Scientist: The target is a bacterial YdhG-like domain-containing protein, with this sequence: MSTFELKSDPKVKAVFDKYPEYVRDKMNRLRALVIETAEETPSVNVLEETLKWGEPSYITKNGSTLRMDWKAKTPEQYALFFQCSSRLVETFRIVFEEDFKFEGNRAIIFEMNQKLPIEQLKECIKATLTYHEVKHLMTLGI

The starting minibinder is: NAIKKFYREEALRAFRPAFKELRKLKRLKRQGGATEADLRQQEAKALQAAEQVVAQVRKEVGDNADKRDLIRALYAARQEVKDGVKEVAAQ

Predicted structure:
């Protein structure tokens, strides 16, 4: 029986509420995918949702911090951000080379009208939330 | 350390088809609707793809002693596919 718990800082909701309406649904979809992935992952018992640098951020006991953001300067894009010192983006780029647009070693970039590759995205999220459990694996478990 | 990273990434690129078949197996198990025969067929596909990658790269590199680190990385990747198949079967 799962004992999953979401610990959410109420300031995160305020950030989501401030997104323009056309962005808010996209950002809420990303949030839902992160929560869903965490809930489906047996080794993740607690997901912390907080703000880092004003960005919604997701922290697990044995994972790497996952962040998401939308910026008015690039209004047609939104993103997931990963620790650039990890093997996350470099591995995702090799495994999913044609599924995502990447920025450096730190981000997956989404266009507003893009159909998201949901199953591949959930694999990236899972690897992030379990990073220190899987970092020894060539594919990070993907 | 930079050399080991390079060969790990080369092995991963070569093994993309095998890991794709392993991901299909994991998806089939997670979704819950696949028959035992469907799961065994997908297990075989993943394992066969892994063996095919090793065989093809070994044919291309032959007995080149300078490629030992690549061969080790390929064997590690193959083992990772095998372990993943066992893990799904144990679920």
């Amino acid at each position: 029986m799962s004992t999953f718990e979401l610990k959410s800082d109420p300031k995160v909701k305020a950030v989501f509420d401030k997104y323009p309406e056309y962005v808010r649904d996209k950002m809420n979809r990303l949030r839902a995918l992160v929560i869903e992935t965490a809930e489906e992952t047996p080794s993740v018992n607690v997901l912390e949702e907080t703000l880092k640098w004003g960005e919604p951020s997701y922290i697990t006991k044995n994972g790497s911090t996952l962040r998401m953001d939308w910026k008015a300067k690039t209004p047609e894009q939104y993103a997931l951000f990963f620790q650039c010192s990890s093997r996350l983006v470099e591995t995702f780029r090799i495994v999913f080379e044609e599924d995502f647009k990447f920025e450096g070693n730190r981000a997956i970039i989404f266009e507003m009208n893009q159909k998201l590759p949901i199953e591949q995205l959930k694999e990236c999220i899972k690897a992030t939330l379990t990073y220190h459990e899987v970092k020894h694996l060539m594919t990070l478990g993907i | 350390n930079a050399i080991k990273k390079f060969y790990r990434e080369e092995a991963l690129r070569a093994f993309r088809p095998a890991f794709k078949e392993l991901r299909k197996l994991k998806r089939l198990k997670r979704q819950g609707g696949a028959t035992e025969a469907d799961l065994r067929q997908q297990e075989a596909k993943a394992l066969q793809a892994a063996e095919q990658v090793v065989a093809q790269v070994r044919k291309e590199v032959g007995d080149n002693a300078d490629k030992r680190d690549l061969i080790r990385a390929l064997y590690a990747a193959r083992q990772e596919v095998k372990d993943g198949v066992k893990e799904v079967a144990a679920q």

Colleague: All the structures and binding outcomes here are computed, not measured.

Scientist: Take the binder mutations F19→K + R30→L + E80→K. In helix 1, F19 rests on the target's T139 and R30 forms a salt bridge with its E119. In helix 3, E80 lies against target L137 and M138 and hydrogen-bonds to the backbone of M138 and T139. What happens?

Colleague: The variant is predicted to bind far worse, with no reliable pose. Losing an aromatic contact, a salt bridge and a hydrogen-bond acceptor together may be too much.

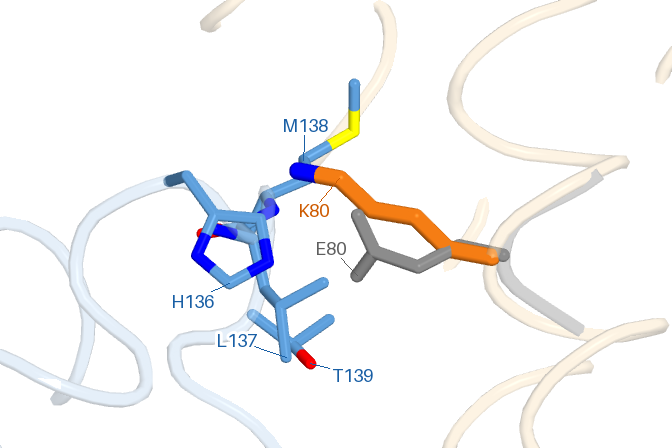
E80→K overlaid on the earlier pose near target L137, M138 and T139, with the old side chain gray, the new one orange and target residues blue. Only one of the repeated predictions is pictured each time, with dashes for its possible hydrogen bonds; the text follows the consensus of the predictions, so the two can differ.

Scientist: What about F19→Y + E80→P, changing two of those residues beside target T139?

Colleague: That also ranks far below the starting design, and its placement is uncertain. Proline probably disturbs helix 3 while removing the carboxylate, though the tyrosine could contribute.

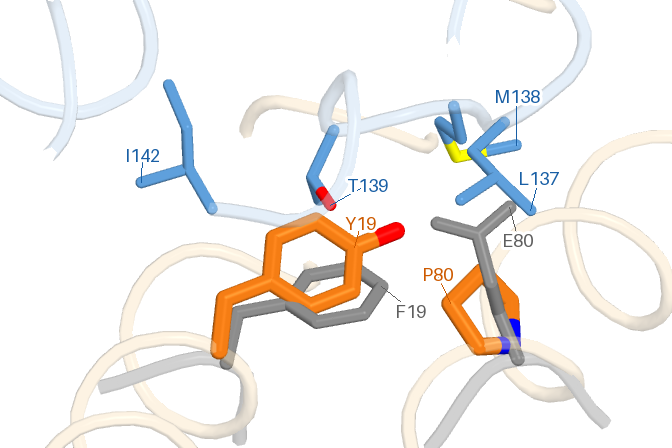
E80→P and F19→Y overlaid on the earlier pose near target M138, T139 and I142.

Scientist: And E9→Y + A76→I? E9, in helix 1, touches target I94 and sits near the like-charged E90. A76, in helix 3, has no stable contact.

Colleague: The pair is predicted to boost binding and becomes the incumbent. Y9 hydrogen-bonds to target E90 and lies against E90 and I94, while I76 reaches M138. Binder R13 gains a salt bridge to target E97, although E80 loses its backbone bond to T139. Relieved repulsion and added nonpolar contact could both help.

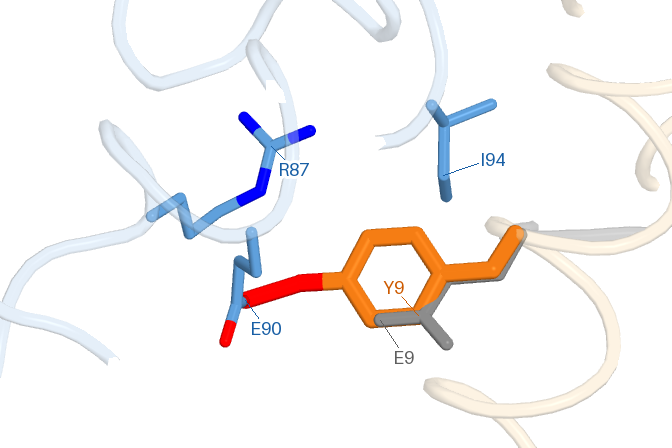
E9→Y with target R87, E90 and I94.

Scientist: How does R8→N + R23→K + I76→M fare? In helix 1, R8 touches target M138 and the similarly positive R87, and R23 touches I142. Binder I76 rests on M138.

Colleague: It is predicted to destabilize the complex greatly, leaving no trustworthy pose. Two mutations alter the packing around target M138, which may matter, but I can't separate their effects.

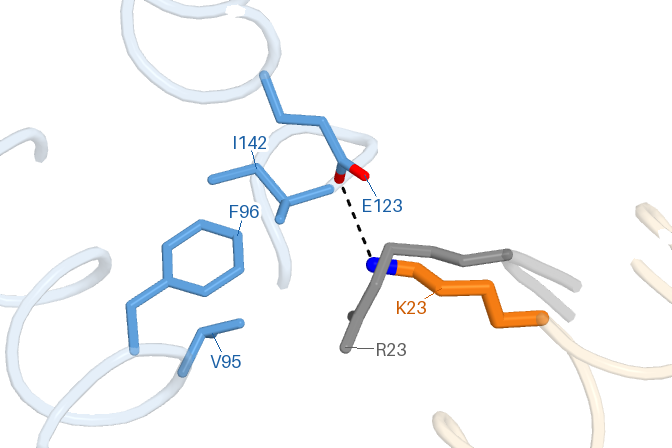
R23→K with target V95, F96, E123 and I142.

Scientist: Consider A11→I + R16→S + R30→K, all in helix 1. A11 touches target M138, and R30 now only grazes E119. R16 lies against target I94 and E97, bonding to the backbone of I94 and forming a salt bridge with E97.

Colleague: Predicted binding diminishes sharply, with no dependable placement. Serine lacks arginine's reach and charge, and isoleucine might crowd target M138.

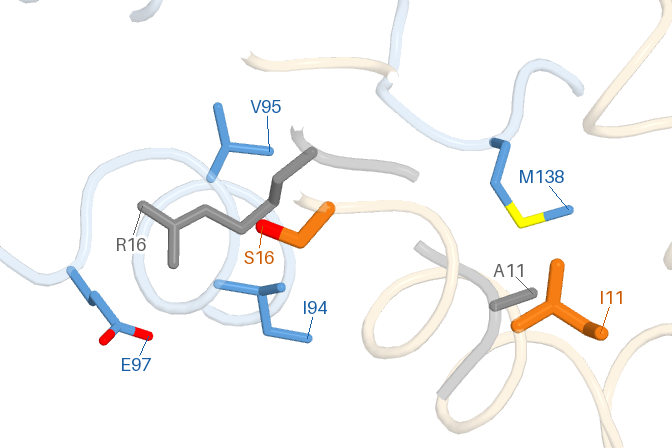
R16→S and A11→I with target I94, E97 and M138.

Scientist: Suppose we take R16→N + R23→L, replacing the arginines at target I94 and E97, and at I142.

Colleague: It ranks lower than the incumbent. N16 just brushes target V95, and L23 lies on Q120 and E123. Binder E80 gains hydrogen bonds to target T139, but A11 and A77 leave M138. The missing salt bridge and backbone bond at position 16 are a plausible cause.

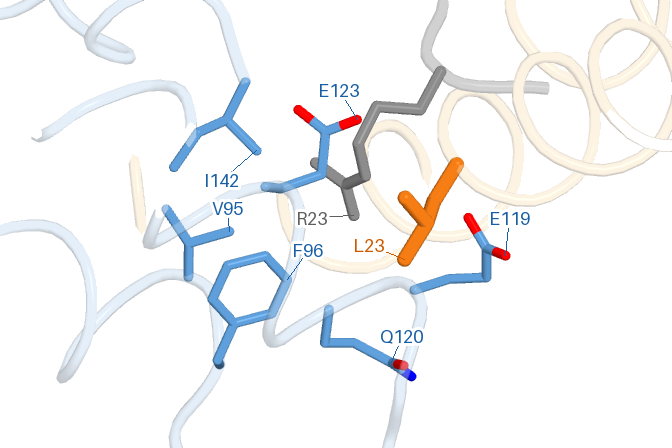
R23→L with target E119, Q120, E123 and I142.

Scientist: What of R8→D + R23→G + E80→L? R8 and E80 both contact target M138, and R23 meets I142.

Colleague: This variant is predicted to bind much worse, and no pose is convincing. Aspartate could repel target E90, glycine tends to weaken helices, and leucine's side chain cannot hydrogen-bond.

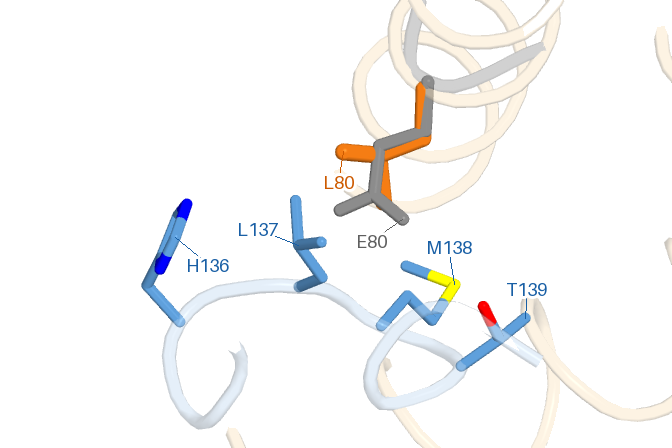
E80→L overlaid on the earlier pose near target L137, M138 and T139.

Scientist: And L12→R + K26→R + A37→E? In helix 1, L12 nestles against target I94, V95 and M138, and K26 hydrogen-bonds to the backbone of G141. A37, in helix 2, makes no lasting contact.

Colleague: It ranks far lower, without a reliable pose. I suspect R12 most, since it would put a charge in a nonpolar patch.

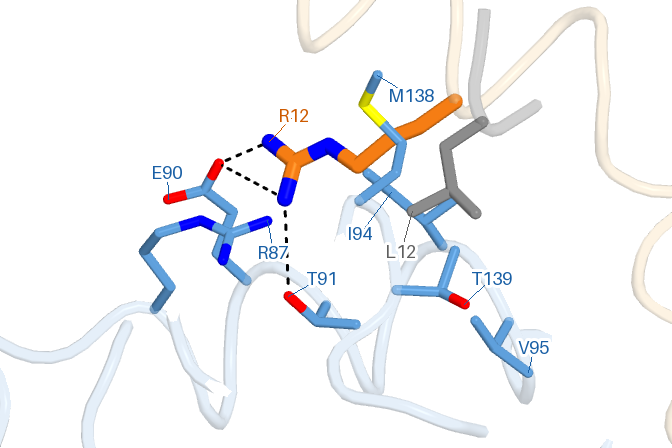
L12→R with target I94, V95 and M138.

Scientist: How about R23→H + I76→A, changing the residues against target I142 and M138?

Colleague: The prediction is diminished binding. H23 touches target F96 and I142 and bonds to the I142 backbone, while A76 still meets M138. Binder K20 and K26 gain salt bridges, but A11, L12 and R16 lose contact with target M138, V95 and I94, respectively. Thinner nonpolar packing may outweigh the gains.

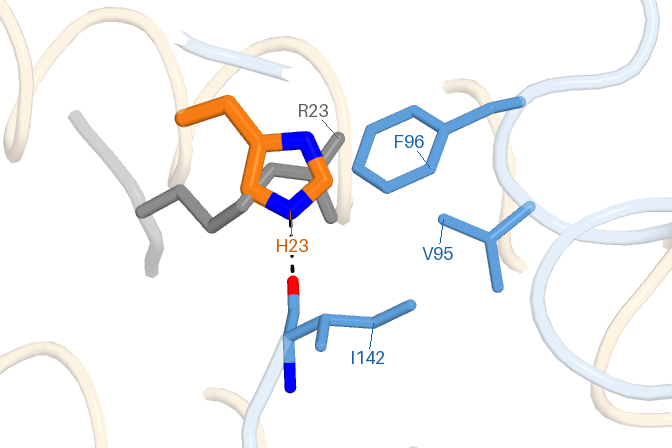
R23→H with target V95, F96 and I142.

Scientist: Then Y9→A + R16→Y? Y9 hydrogen-bonds to target E90 and covers I94, while R16 holds the I94 backbone and E97.

Colleague: The pair is predicted to destabilize the complex severely. A9 scarcely reaches target E90. Y16 lies on I94 and V95 without arginine's polar bonds, and binder R13 also loses its bridge to E97. Packing alone apparently cannot replace those interactions.

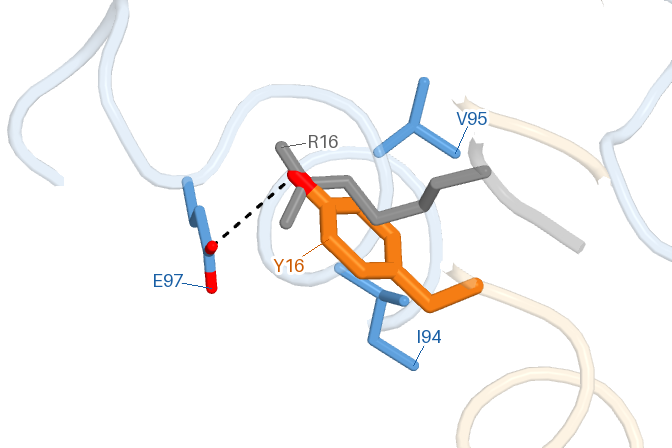
R16→Y with target I94, V95 and E97.

Scientist: What happens with L12→W + R13→H + F19→Y? L12 sits on the target's nonpolar patch, R13 pairs with its E97, and F19 touches its T139.

Colleague: Predicted binding is far worse, and the pose is unresolved. Tryptophan may be too bulky there, and mostly neutral histidine is a poor partner for glutamate.

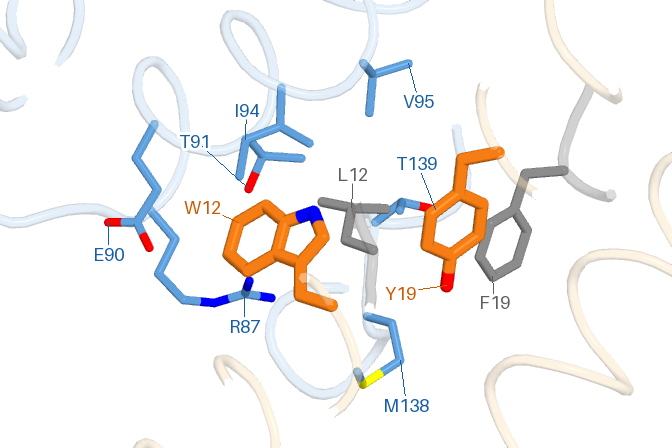
L12→W and F19→Y with target I94, V95, M138 and T139.

Scientist: And Y9→H + F19→H, swapping the rings at target E90 and T139?

Colleague: That ranks lower. H9 still bonds to target E90 and touches I94, and H19 still meets T139. Binder R8 gains a bridge to E90, but R13 loses its bridge to E97 and R16 its packing on I94. Smaller, more polar rings may cover this surface less well.

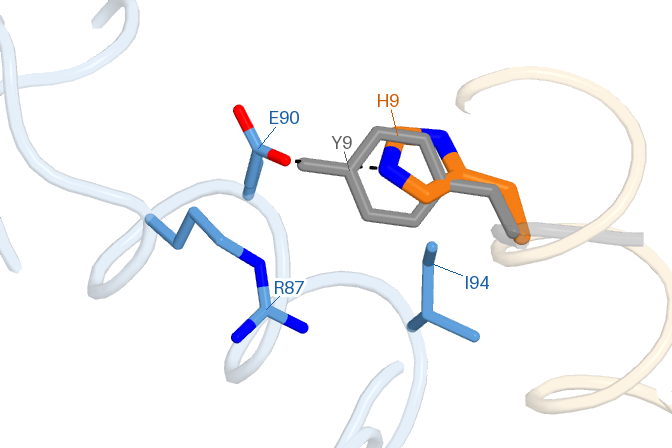
Y9→H with target R87, E90 and I94.

Scientist: Take R16→L + F19→Y + E80→D. The old residues bond to the target's I94 and E97, touch its T139, and bond to its M138 backbone, respectively.

Colleague: A large loss of binding is predicted, with no credible pose. Leucine cannot make arginine's polar bonds, and aspartate keeps the charge but may fall short of the target backbone.

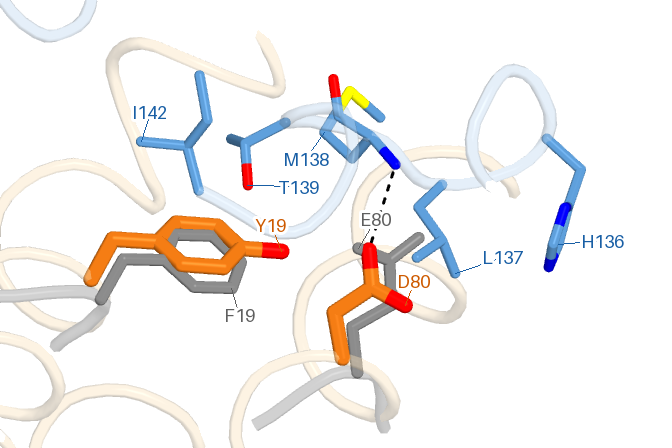
E80→D and F19→Y with target M138, T139 and I142.

Scientist: What about L12→I + K26→R + Q56→K? L12 contacts target I94, V95 and M138, K26 bonds to the G141 backbone, and Q56, in helix 2, has no steady partner.

Colleague: This is predicted to bind better and becomes the incumbent. I12 touches target I94, M138 and T139, R26 keeps the backbone bond, and K56 makes no steady contact. Binder R8 gains a bridge to target E90 and R23 reaches E123, though A11, R16 and A77 lose some packing. Isoleucine may fit the patch better, but no mutation is isolated. K26→R also appeared with L12→R, so it seems an unlikely cause of that earlier drop.

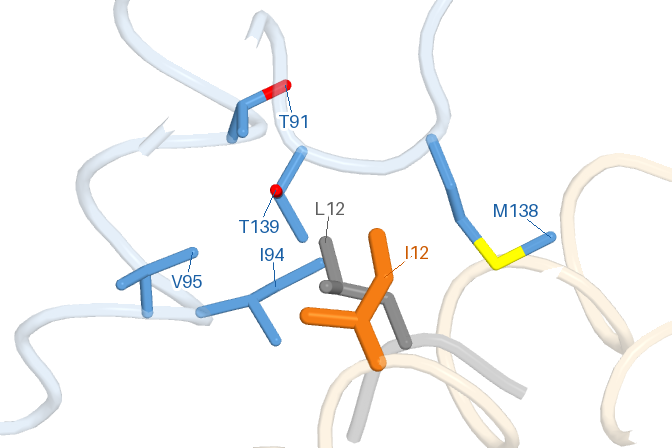
L12→I with target I94, V95, M138 and T139.

Scientist: And K5→A + R16→H? K5, in helix 1, only skims target E90. R16 touches V95 and retains its bonds to I94 and E97.

Colleague: It ranks far lower. A5 has no stable contact, and H16 only grazes target I94 and V95. With K5 so lightly engaged, losing the arginine is the likelier reason, consistent with every other replacement at 16.

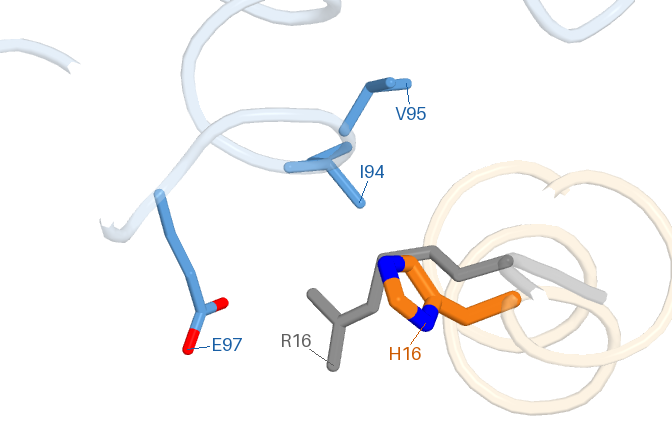
R16→H with target I94, V95 and E97.

Scientist: How does R8→V + R23→Q + E80→Q do? R8 bridges to target E90 and touches M138, R23 lies on F96, E123 and I142, and E80 bonds to the M138 backbone.

Colleague: It is predicted to diminish binding greatly. V8 keeps the M138 contact but loses the bridge, and Q23 only brushes its target neighbors. Q80 preserves the packing and backbone bond, which points toward the arginines, although glutamate's charge might matter too.

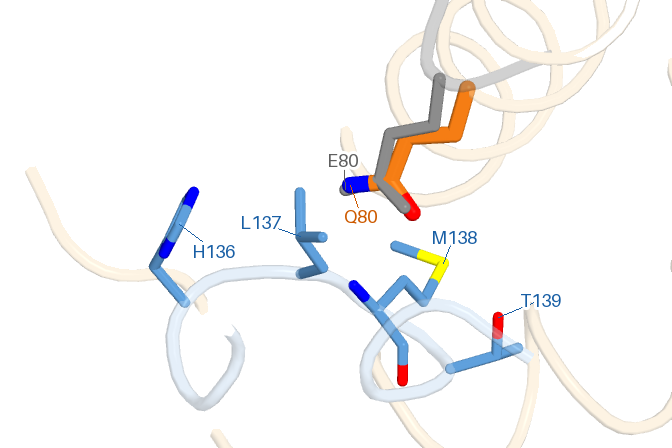
E80→Q with target L137, M138 and T139.

Scientist: Consider R26→E + A77→M + E80→K. R26 and E80 bond to the target backbone at G141 and M138, and A77, in helix 3, hardly reaches M138.

Colleague: The complex is predicted to be much less stable, with no secure pose. Both charge reversals swap hydrogen-bond donors and acceptors, probably breaking those backbone bonds. The methionine's effect can't be separated.

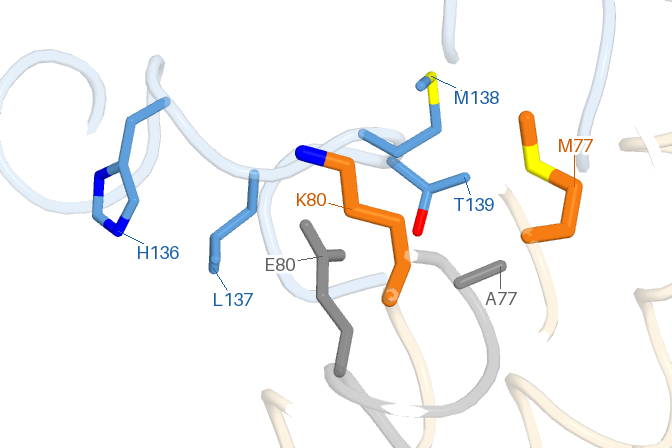
E80→K and A77→M with target L137, M138 and T139.

Scientist: What about A44→S + K45→L, in helix 2, where neither residue steadily touches the target?

Colleague: Predicted binding is about unchanged, so the incumbent stays. The new residues make no steady contact either, which probably explains it.

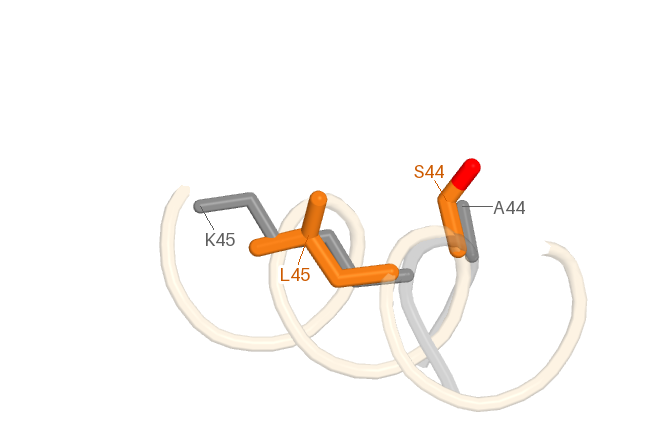
A44→S and K45→L, with no target residue close enough to draw.

Scientist: And F6→E + A77→I + K82→R? F6, in helix 1, and K82, in helix 3, lack stable contacts, while A77 grazes target M138.

Colleague: The variant is predicted to stabilize the complex and is carried forward. I77 lies against target M138 and T139, while E6 and R82 remain unengaged. Binder R26 gains a bridge to target E123, F19 reaches V95, and R23 trades I142 for Q120, though I12 leaves T139. Added packing from I77 is plausible, but its companions could help indirectly.

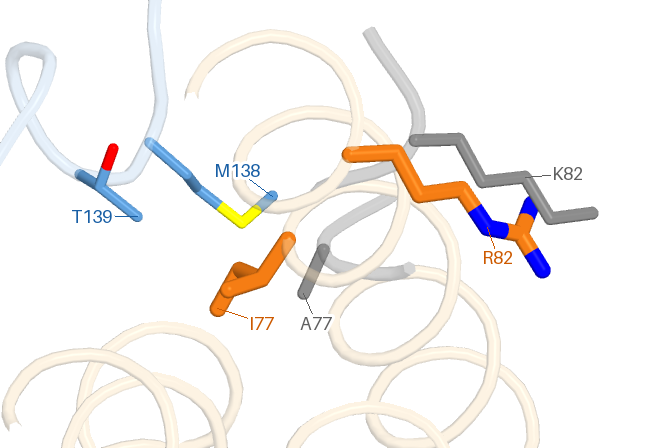
A77→I and K82→R with target M138 and T139.

Scientist: Which design is best overall?

Colleague: That one, which ranks far higher than the start and has a confidently predicted interface. It carries F6→E + E9→Y + L12→I + K26→R + Q56→K + A76→I + A77→I + K82→R, giving: NAIKKEYRYEAIRAFRPAFKELRKLRRLKRQGGATEADLRQQEAKALQAAEQVVAKVRKEVGDNADKRDLIRALYIIRQEVRDGVKEVAAQ

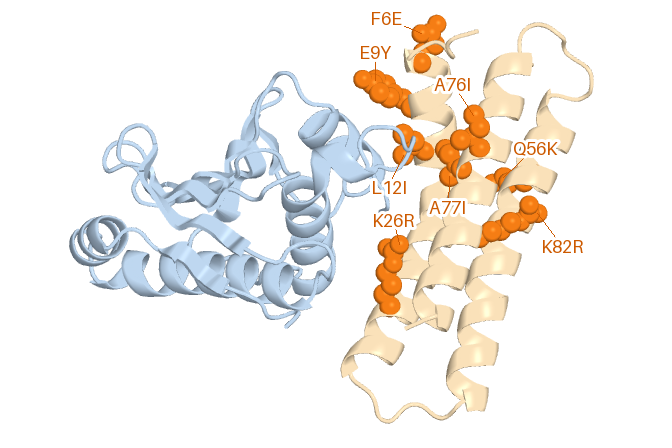
The whole final complex, with the target pale blue, the binder pale orange and side chains that differ from the start as orange spheres.

Scientist: So what does this target want from a binder?

Colleague: The predictions favor nonpolar packing bordered by polar bonds, supplied by helices 1 and 3. Isoleucines at binder 12, 76 and 77 surround target M138, with I12 also meeting I94. Tyrosine at 9 covers I94 and bonds to E90, and phenylalanine at 19 rests on V95 and T139.

Arginines suit the target's acidic residues: binder 8 pairs with E90, 13 and 16 with E97, 26 with E123 and 30 with E119, while 23 lies along E119, Q120 and E123. Binder R16, R26 and E80 also hold the target backbone, at I94, G141 and M138 plus T139, respectively.

The predictions disfavor replacing binder R8, R16, F19, R23 or E80, or putting a charged or very bulky residue at 12. Mutations always came in combination, so each positional preference is an inference.